# Substitutions in a minibinder for isopentenyl-diphosphate Delta-isomerase

The target is a bacterial isopentenyl-diphosphate Delta-isomerase.

Target sequence: MLETVILVDEKDHPFGTQEKLAAHTIPQRHRAFSVFIFNTQGETLIQRRALGKYHSPGLWANSCCGHPRPGEKVDLAASRRLHEELGFTCPLSPLTTVCYTLKLEKNMWELEYTHVFKGTYEGAIEPNPEEVCEMKWVPPETLRRDVLAHPTHYARWFRLYVLKHFEDIFGSAYLAGSSRI

Starting binder sequence: MIEALMRRAGEIAEEEGVEDPDEKKLLLSDLLFAVADAAKDENGRPRPAEEQIRVFREEVESLRRFYADSRAARRVLRRFRRLFREAVRRAQ

The predicted pose of the binder on its target:
């Protein structure tokens, strides 16, 4: 099945489209999103990628990530993917954007302009087992310490978010709940 | 070869003054990943020596961006890239 992504420059200006796998192997920069879900305790929901995933199988990552389709608004794409992977929706607010380049295994790269969203949710979660094999709620400071102690348990982009963008992503949730640590 | 390379990576990190134990552990983990990724292609087959060197160079470029705020880490990356190239060529 062909999945198509939006090619963008470093300022998120679109200039074309490309098949998803090709965009990661040529490579070419493309638009993406990442979602961080928090509960009212300030913990963030992390997922363990299913073992059948093409890259980074069995590694821990943020709640949800993916790519808008051509013509799809990135916030709507984030909500759509959240539902597809975790079985729920909630209001999502933009947090920041991250433009990065990372080498992955299997001669792949991530060249992304990523829109980062947050949402708050407390209800039932129905993970799609083709995408997600495990989930847990983790306090942000606990997560940061564990990424440093066990970096090979985490996807490379997730380490970037946690270690290089911690304040932008977790700062407001951290402030809301940080006194309990 | 991997064991010897990683022992040298640890020595280089100490020589270059990577002070933070967590940064050192993370850096060595990243180098181990890079060595492993360079050694085999997407089908699990050993890469030819010059391809290993090329892929490893790409890994180092990615890591230099991640460690942009640490001169010591970037010096480790530079020294280890040379060491890796020499080791791979010597094994030919």
């Amino acid at each position: 099945m062909l999945e198509t992504v939006i090619l963008v420059d470093e300022k998120d200006h679109p200039f074309g489209t490309q098949e998803k796998l090709a965009a990661h192997t040529i490579p070419q920069r493309h638009r993406a999103f990442s979602v961080f879900i928090f509960n009212t305790q300030g913990e963030t929901l992390i997922q363990r990628r299913a073992l059948g995933k093409y890259h980074s199988p069995g590694l821990w990552a943020n709640s949800c990530c993916g790519h808008p389709r051509p013509g799809e608004k990135v916030d709507l794409a984030a909500s759509r993917r959240l539902h597809e992977e975790l079985g729920f929706t909630c209001p999502l607010s933009p947090l920041t954007t991250v433009c990065y380049t990372l080498k992955l295994e299997k001669n792949m790269w991530e060249l992304e302009y990523t829109h980062v969203f947050k949402g708050t949710y407390e209800g039932a979660i129905e993970p799609n087992p083709e995408e997600v094999c495990e989930m847990k709620w983790v306090p942000p400071e606990t997560l940061r310490r564990d990424v440093l102690a066990h970096p090979t348990h985490y996807a490379r982009w997730f380490r970037l978010y946690v270690l290089k963008h911690f304040e932008d992503i977790f700062g407001s949730a951290y402030l809301a709940g940080s006194s309990r640590i | 070869m991997i064991e010897a390379l990683m022992r040298r990576a640890g020595e280089i990190a100490e020589e270059e003054g990577v002070e933070d134990p967590d940064e050192k552990k993370l850096l060595l983990s990243d180098l181990l990943f890079a060595v492993a990724d360079a050694a085999k292609d997407e089908n699990g087959r050993p890469r030819p020596a010059e391809e290993q060197i090329r892929v490893f160079r790409e890994e180092v470029e990615s890591l230099r961006r991640f460690y942009a705020d640490s001169r010591a880490a970037r010096r480790v990356l530079r020294r280890f890239r040379r060491l890796f190239r020499e080791a791979v060529r010597r094994a030919q």

Every structure and binding change described here is a computational prediction, not an experimental observation.

## E to R at position 58, E to K at position 59

Is making these two acids in the binder's third helix basic a gain or a loss? A predicted loss, so the starting design remains the running best.

Binder E58 rests against target W109, while binder E59 forms salt bridges with target K103 and R156. The variant has no reliable placement on the target. Charge repulsion is a plausible cause, though neither substitution can be singled out.

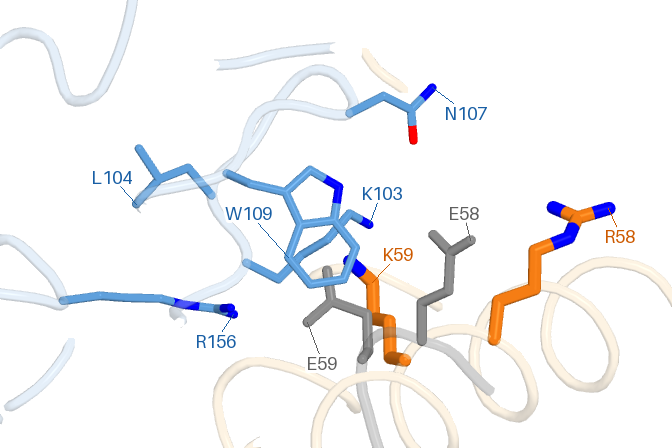
E to R at position 58 and E to K at position 59 near target K103, W109 and R156, with old side chains gray, new ones orange and target residues blue. Dashes in these pictures mark polar contacts in a single prediction; the discussion ignores those that don't recur across predictions.

## D to Q at position 22, S to W at position 62

Would you expect this pair to loosen the binder's hold? Yes, the modelled hold loosens, and the pair is dropped.

Binder D22, in the second helix, touches target L148, and binder S62, in the third, hydrogen-bonds to the backbone of target K103. Tryptophan may be too bulky there, but the variant's position is too uncertain to tell.

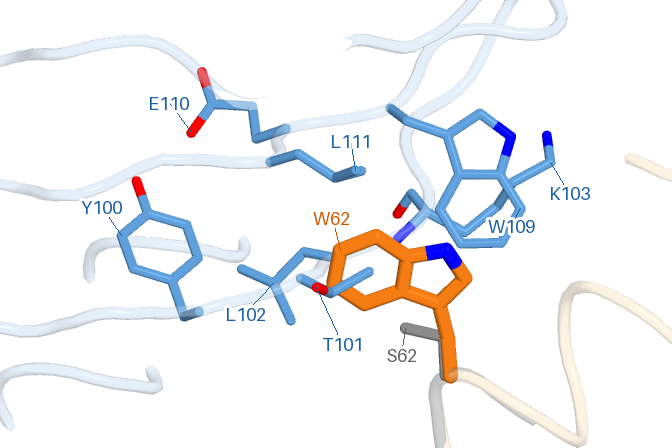
S to W at position 62, overlaid on the earlier pose, near target T101, K103 and W109.

## D to H at position 37, E to Y at position 58

What is your call: keep, cut or indifferent? Cut; predicted binding worsens.

Binder D37, in the second helix, forms a salt bridge with target K103, touches target E105 and hydrogen-bonds to the backbone of target K106. Histidine removes its charge, while tyrosine alters the side chain facing target W109. No dependable complex emerges.

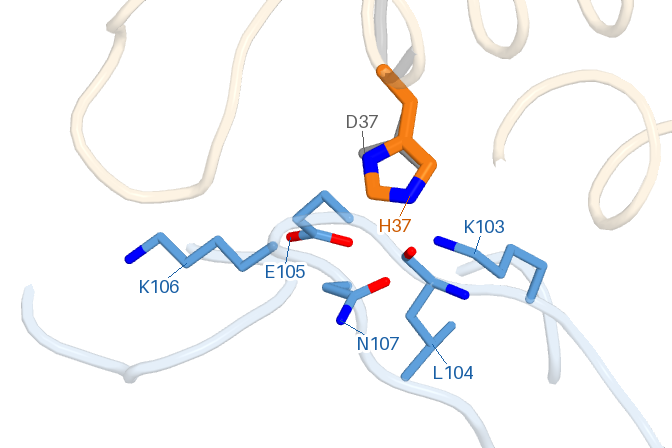
D to H at position 37, overlaid on the earlier pose, near target K103, E105 and K106.

## F to E at position 33, F to Q at position 66

How does predicted affinity respond to replacing both rings? It falls, so the running best keeps its rings.

Binder F33, in the second helix, lies against target L104, E105 and R156; binder F66, in the third, meets target L160 and K164. The variant finds no clear seat, perhaps because polar side chains cover these carbon surfaces poorly.

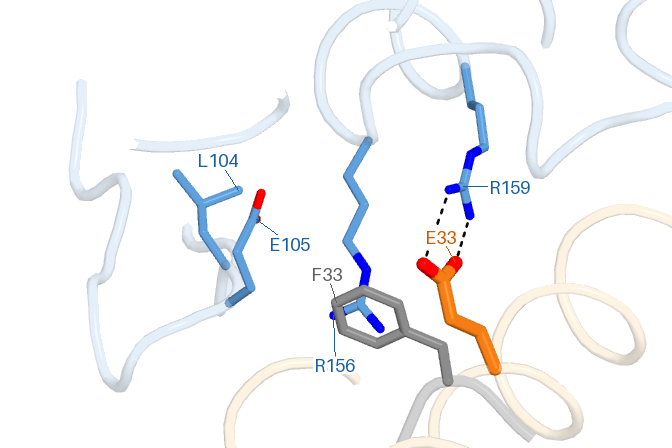
F to E at position 33, near target L104, E105 and R156.

## D to I at position 22, K to Y at position 25

Do these second-helix substitutions make the binder stickier? No, it is predicted to be less sticky, and both are set aside.

Binder D22 touches target L148, and binder K25 only grazes target L148 and A149. Greasier side chains might seem suited to that patch, yet no convincing arrangement results. The contacts do not explain this.

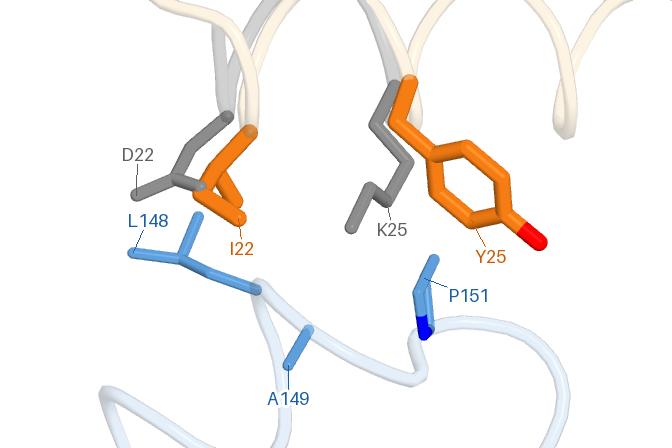
D to I at position 22 and K to Y at position 25, overlaid on the earlier pose, near target L148, A149 and P151.

## S to V at position 62

Is the valine variant a stronger or a weaker candidate? Weaker, by prediction, so serine stays.

Valine lacks the hydroxyl that lets binder S62 bond to the backbone of target K103, and the docking becomes uncertain. Like the earlier tryptophan variant, this is consistent with a preference for a small polar residue.

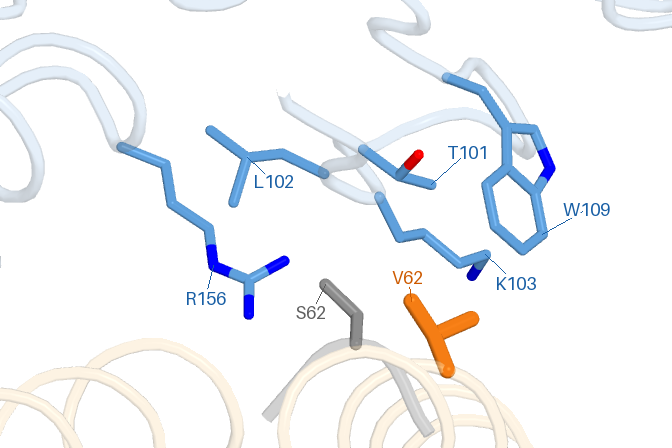
S to V at position 62, near target T101, K103 and W109.

## A to L at position 39

Would you count leucine here as a gain or a loss? A computed loss, and alanine is retained.

Binder A39, in the second helix, makes no consistent contact with the target, yet the variant cannot be placed with confidence. The interface contacts offer no explanation.

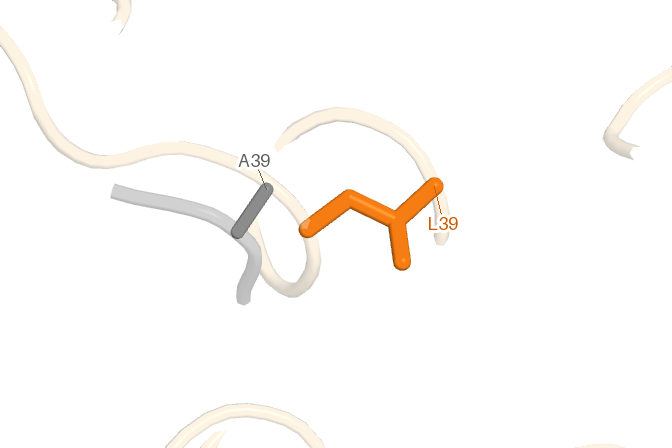
A to L at position 39, with no target residue close enough to draw.

## E to L at position 58

Will trading this acid for leucine loosen the hold? Yes, it is expected to, and the running best is unchanged.

Binder E58 leans on target W109, whose ring looks like a natural partner for leucine. Even so, the variant has no well-defined place on the target. The negative charge may be useful with target K103 nearby, since the arginine and tyrosine variants also lack it.

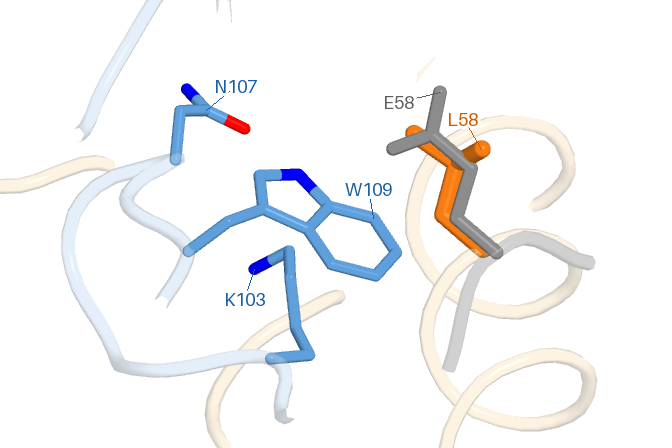
E to L at position 58, near target K103, N107 and W109.

## D to W at position 69

Should we keep tryptophan in this binder loop, cut it or shrug? Cut it; modelled binding worsens.

Binder D69 forms a salt bridge with target K164. Tryptophan cannot supply that charge pairing, which may be why the bound arrangement becomes doubtful.

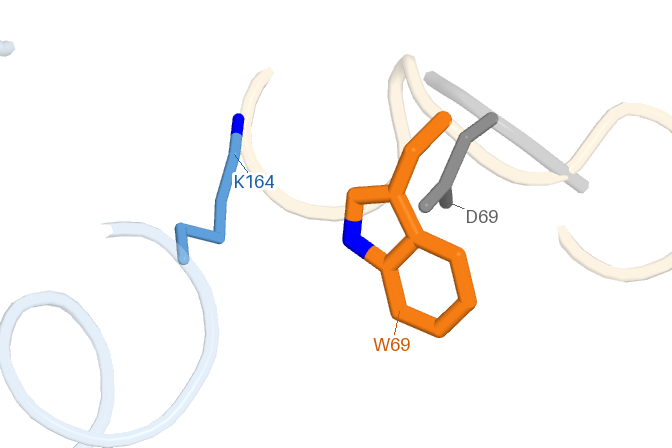
D to W at position 69, beside target K164.

## D to E at position 22

What does a longer acid do to predicted affinity? It lowers it, so aspartate stays.

Glutamate preserves the charge of binder D22, next to target L148, but no trustworthy pose remains. Every replacement tried here is larger than aspartate, so size may matter, though only this step isolates the position.

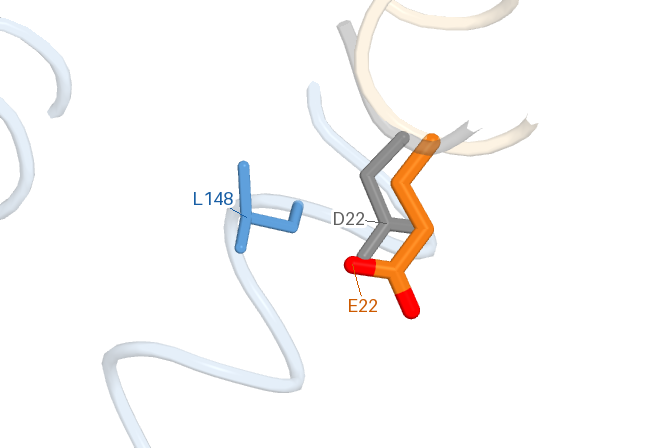
D to E at position 22, overlaid on the earlier pose, beside target L148.

## D to Y at position 37

Does tyrosine here make the binder stickier? No, the prediction is for a less sticky binder, and the substitution is discarded.

Binder D37 pairs its negative charge with target K103 and bonds to the backbone of target K106. Tyrosine is neutral and much larger, so either the missing salt bridge or crowding could account for the variant's uncertain placement.

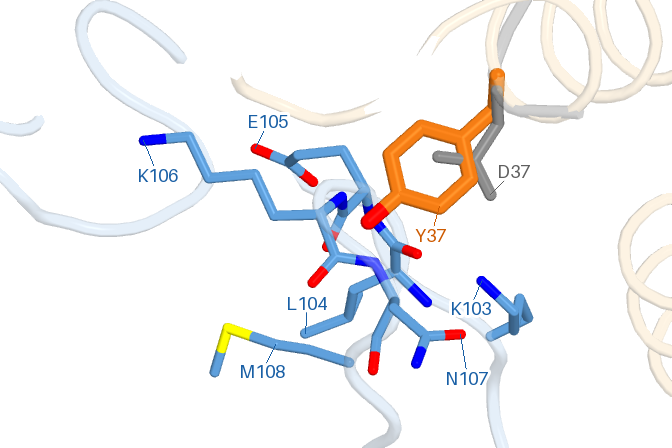
D to Y at position 37, overlaid on the earlier pose, near target K103, E105 and K106.

## D to H at position 37

Would histidine on its own give a stronger or a weaker candidate? A weaker one, as modelled, and the starting design is still the running best.

Binder E58 is left intact this time, yet the complex is again poorly defined. Histidine, like tyrosine, puts a ring with no negative charge beside target K103, which suggests that a short acid suits this spot.

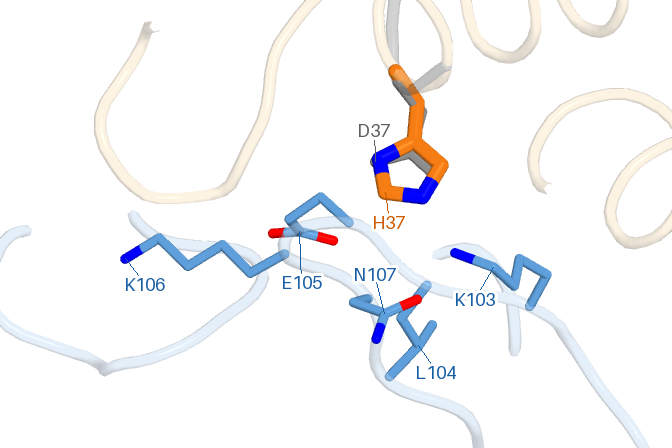
D to H at position 37, overlaid on the earlier pose, near target K103, L104, E105 and K106.

## S to N at position 29, D to E at position 30

In your view, are these two modest enlargements a gain or a loss? A predicted loss, and neither is carried forward.

In the second helix, binder S29 brushes target P151 and T152, while binder D30 forms salt bridges with target R156 and R159. The variant cannot be positioned reliably. A longer acid might fit the arginines less well, but asparagine could equally be responsible.

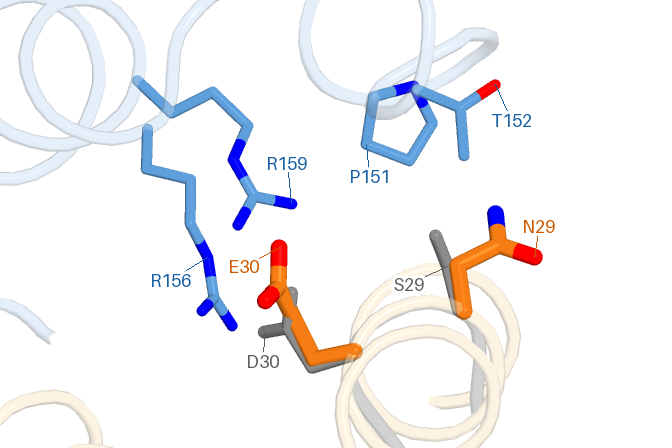
S to N at position 29 and D to E at position 30, overlaid on the earlier pose, near target P151, T152, R156 and R159.

## S to A at position 29, F to W at position 33

Would you expect this pair to loosen the hold? No, the predicted hold is far tighter, and the variant becomes the running best.

Binder S29 skims target P151 and T152, whereas A29 skims only P151. Binder W33 lies against target R156, without the contacts that F33 makes with target L104 and E105. Elsewhere, binder E58 and S62 both settle against target K103, while binder D30 loses its salt bridge to target R156 and binder D37 its bond to the backbone of target K106.

A broad indole ring can pair well with arginine, and alanine favors a helix more than serine does. Either could help, but the substitutions come together, and these mixed contact changes do not readily explain so large a gain.

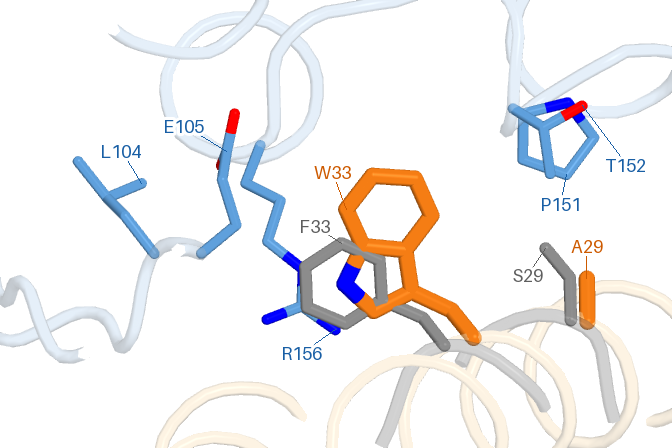
S to A at position 29 and F to W at position 33, near target L104, E105, P151, T152 and R156.

## E to D at position 59

What is your call on shortening this acid: keep, cut or indifferent? Keep; predicted binding improves, and D59 joins A29 and W33 in the running best.

Binder E59 rests on target K103 and forms salt bridges with both K103 and R156; D59 retains only the bridge to K103. Meanwhile, binder D30 regains its bridge to target R156, and binder W33 picks up contacts with target K103 and L104. Binder E58 no longer lies against target K103, nor binder S62 against target W109. The shorter acid may leave room for the second helix to engage the target more closely.

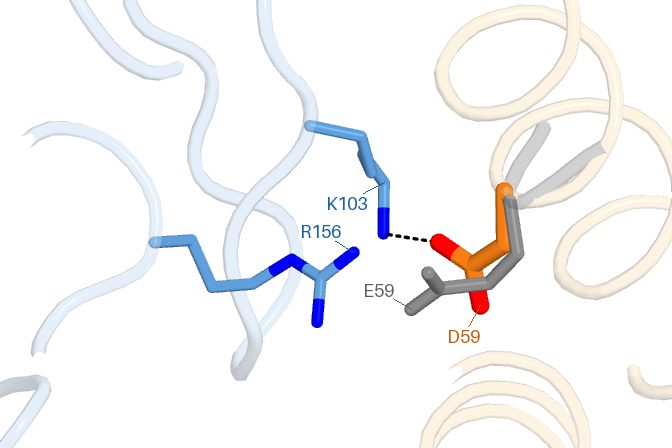
E to D at position 59, near target K103 and R156.

## F to E at position 66

How would you describe the change in predicted affinity when this ring becomes an acid? It falls, and the running best keeps phenylalanine.

Binder F66 covers target L160, L163 and K164, and its backbone hydrogen-bonds to K164. E66 gives these up, touching target L102 and forming a salt bridge with target R156 instead. Binder L26 gains a contact with target L163, and binder A29 one with target P151. However, binder K25 loses its bond to the backbone of target A149, binder D37 its bridge to target K103, and binder E58 its contact with target W109. The new charge pair apparently cannot make up for leaving the leucine patch and disturbing the rest of the interface.

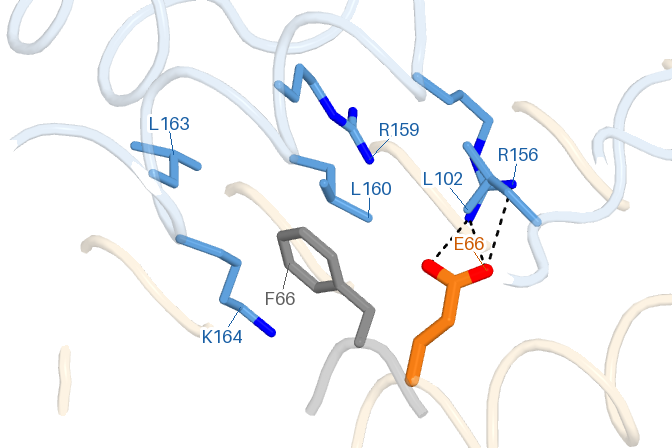
F to E at position 66, near target L102, R156, L160, L163 and K164.

## The resulting design and what this target wants

The overall best design carries S to A at position 29, F to W at position 33 and E to D at position 59. It is predicted to bind far better than the start, with a confidently modelled interface.

Final binder sequence: MIEALMRRAGEIAEEEGVEDPDEKKLLLADLLWAVADAAKDENGRPRPAEEQIRVFREDVESLRRFYADSRAARRVLRRFRRLFREAVRRAQ

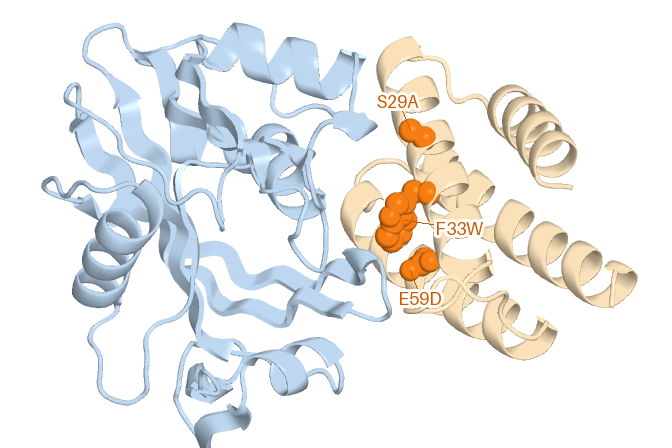
The whole final complex, with the target pale blue, the binder pale orange and the side chains that differ from the start as orange spheres.

The predictions favor a binder whose second and third helices present short acids to the target's basic residues: binder D30 to target R156 and R159, and binder D37 and D59 to target K103. They also favor two aromatic anchors. Binder W33, tested only together with A29, lies across target K103, L104, E105 and R156, and binder F66 covers target L160, L163 and K164. Around these, the preferred binder residues are a small hydrogen-bonding serine at 62, glutamate at 58 and aspartate at 22.

Single substitutions argue against rings at binder positions 37 and 69, leucine at 39 or 58, valine at 62, and glutamate at 22 or 66. Making 58 and 59 basic together is also disfavored. Swapping a polar contact for a greasy one repeatedly lowers predicted affinity, and even among acids, the length of the side chain matters.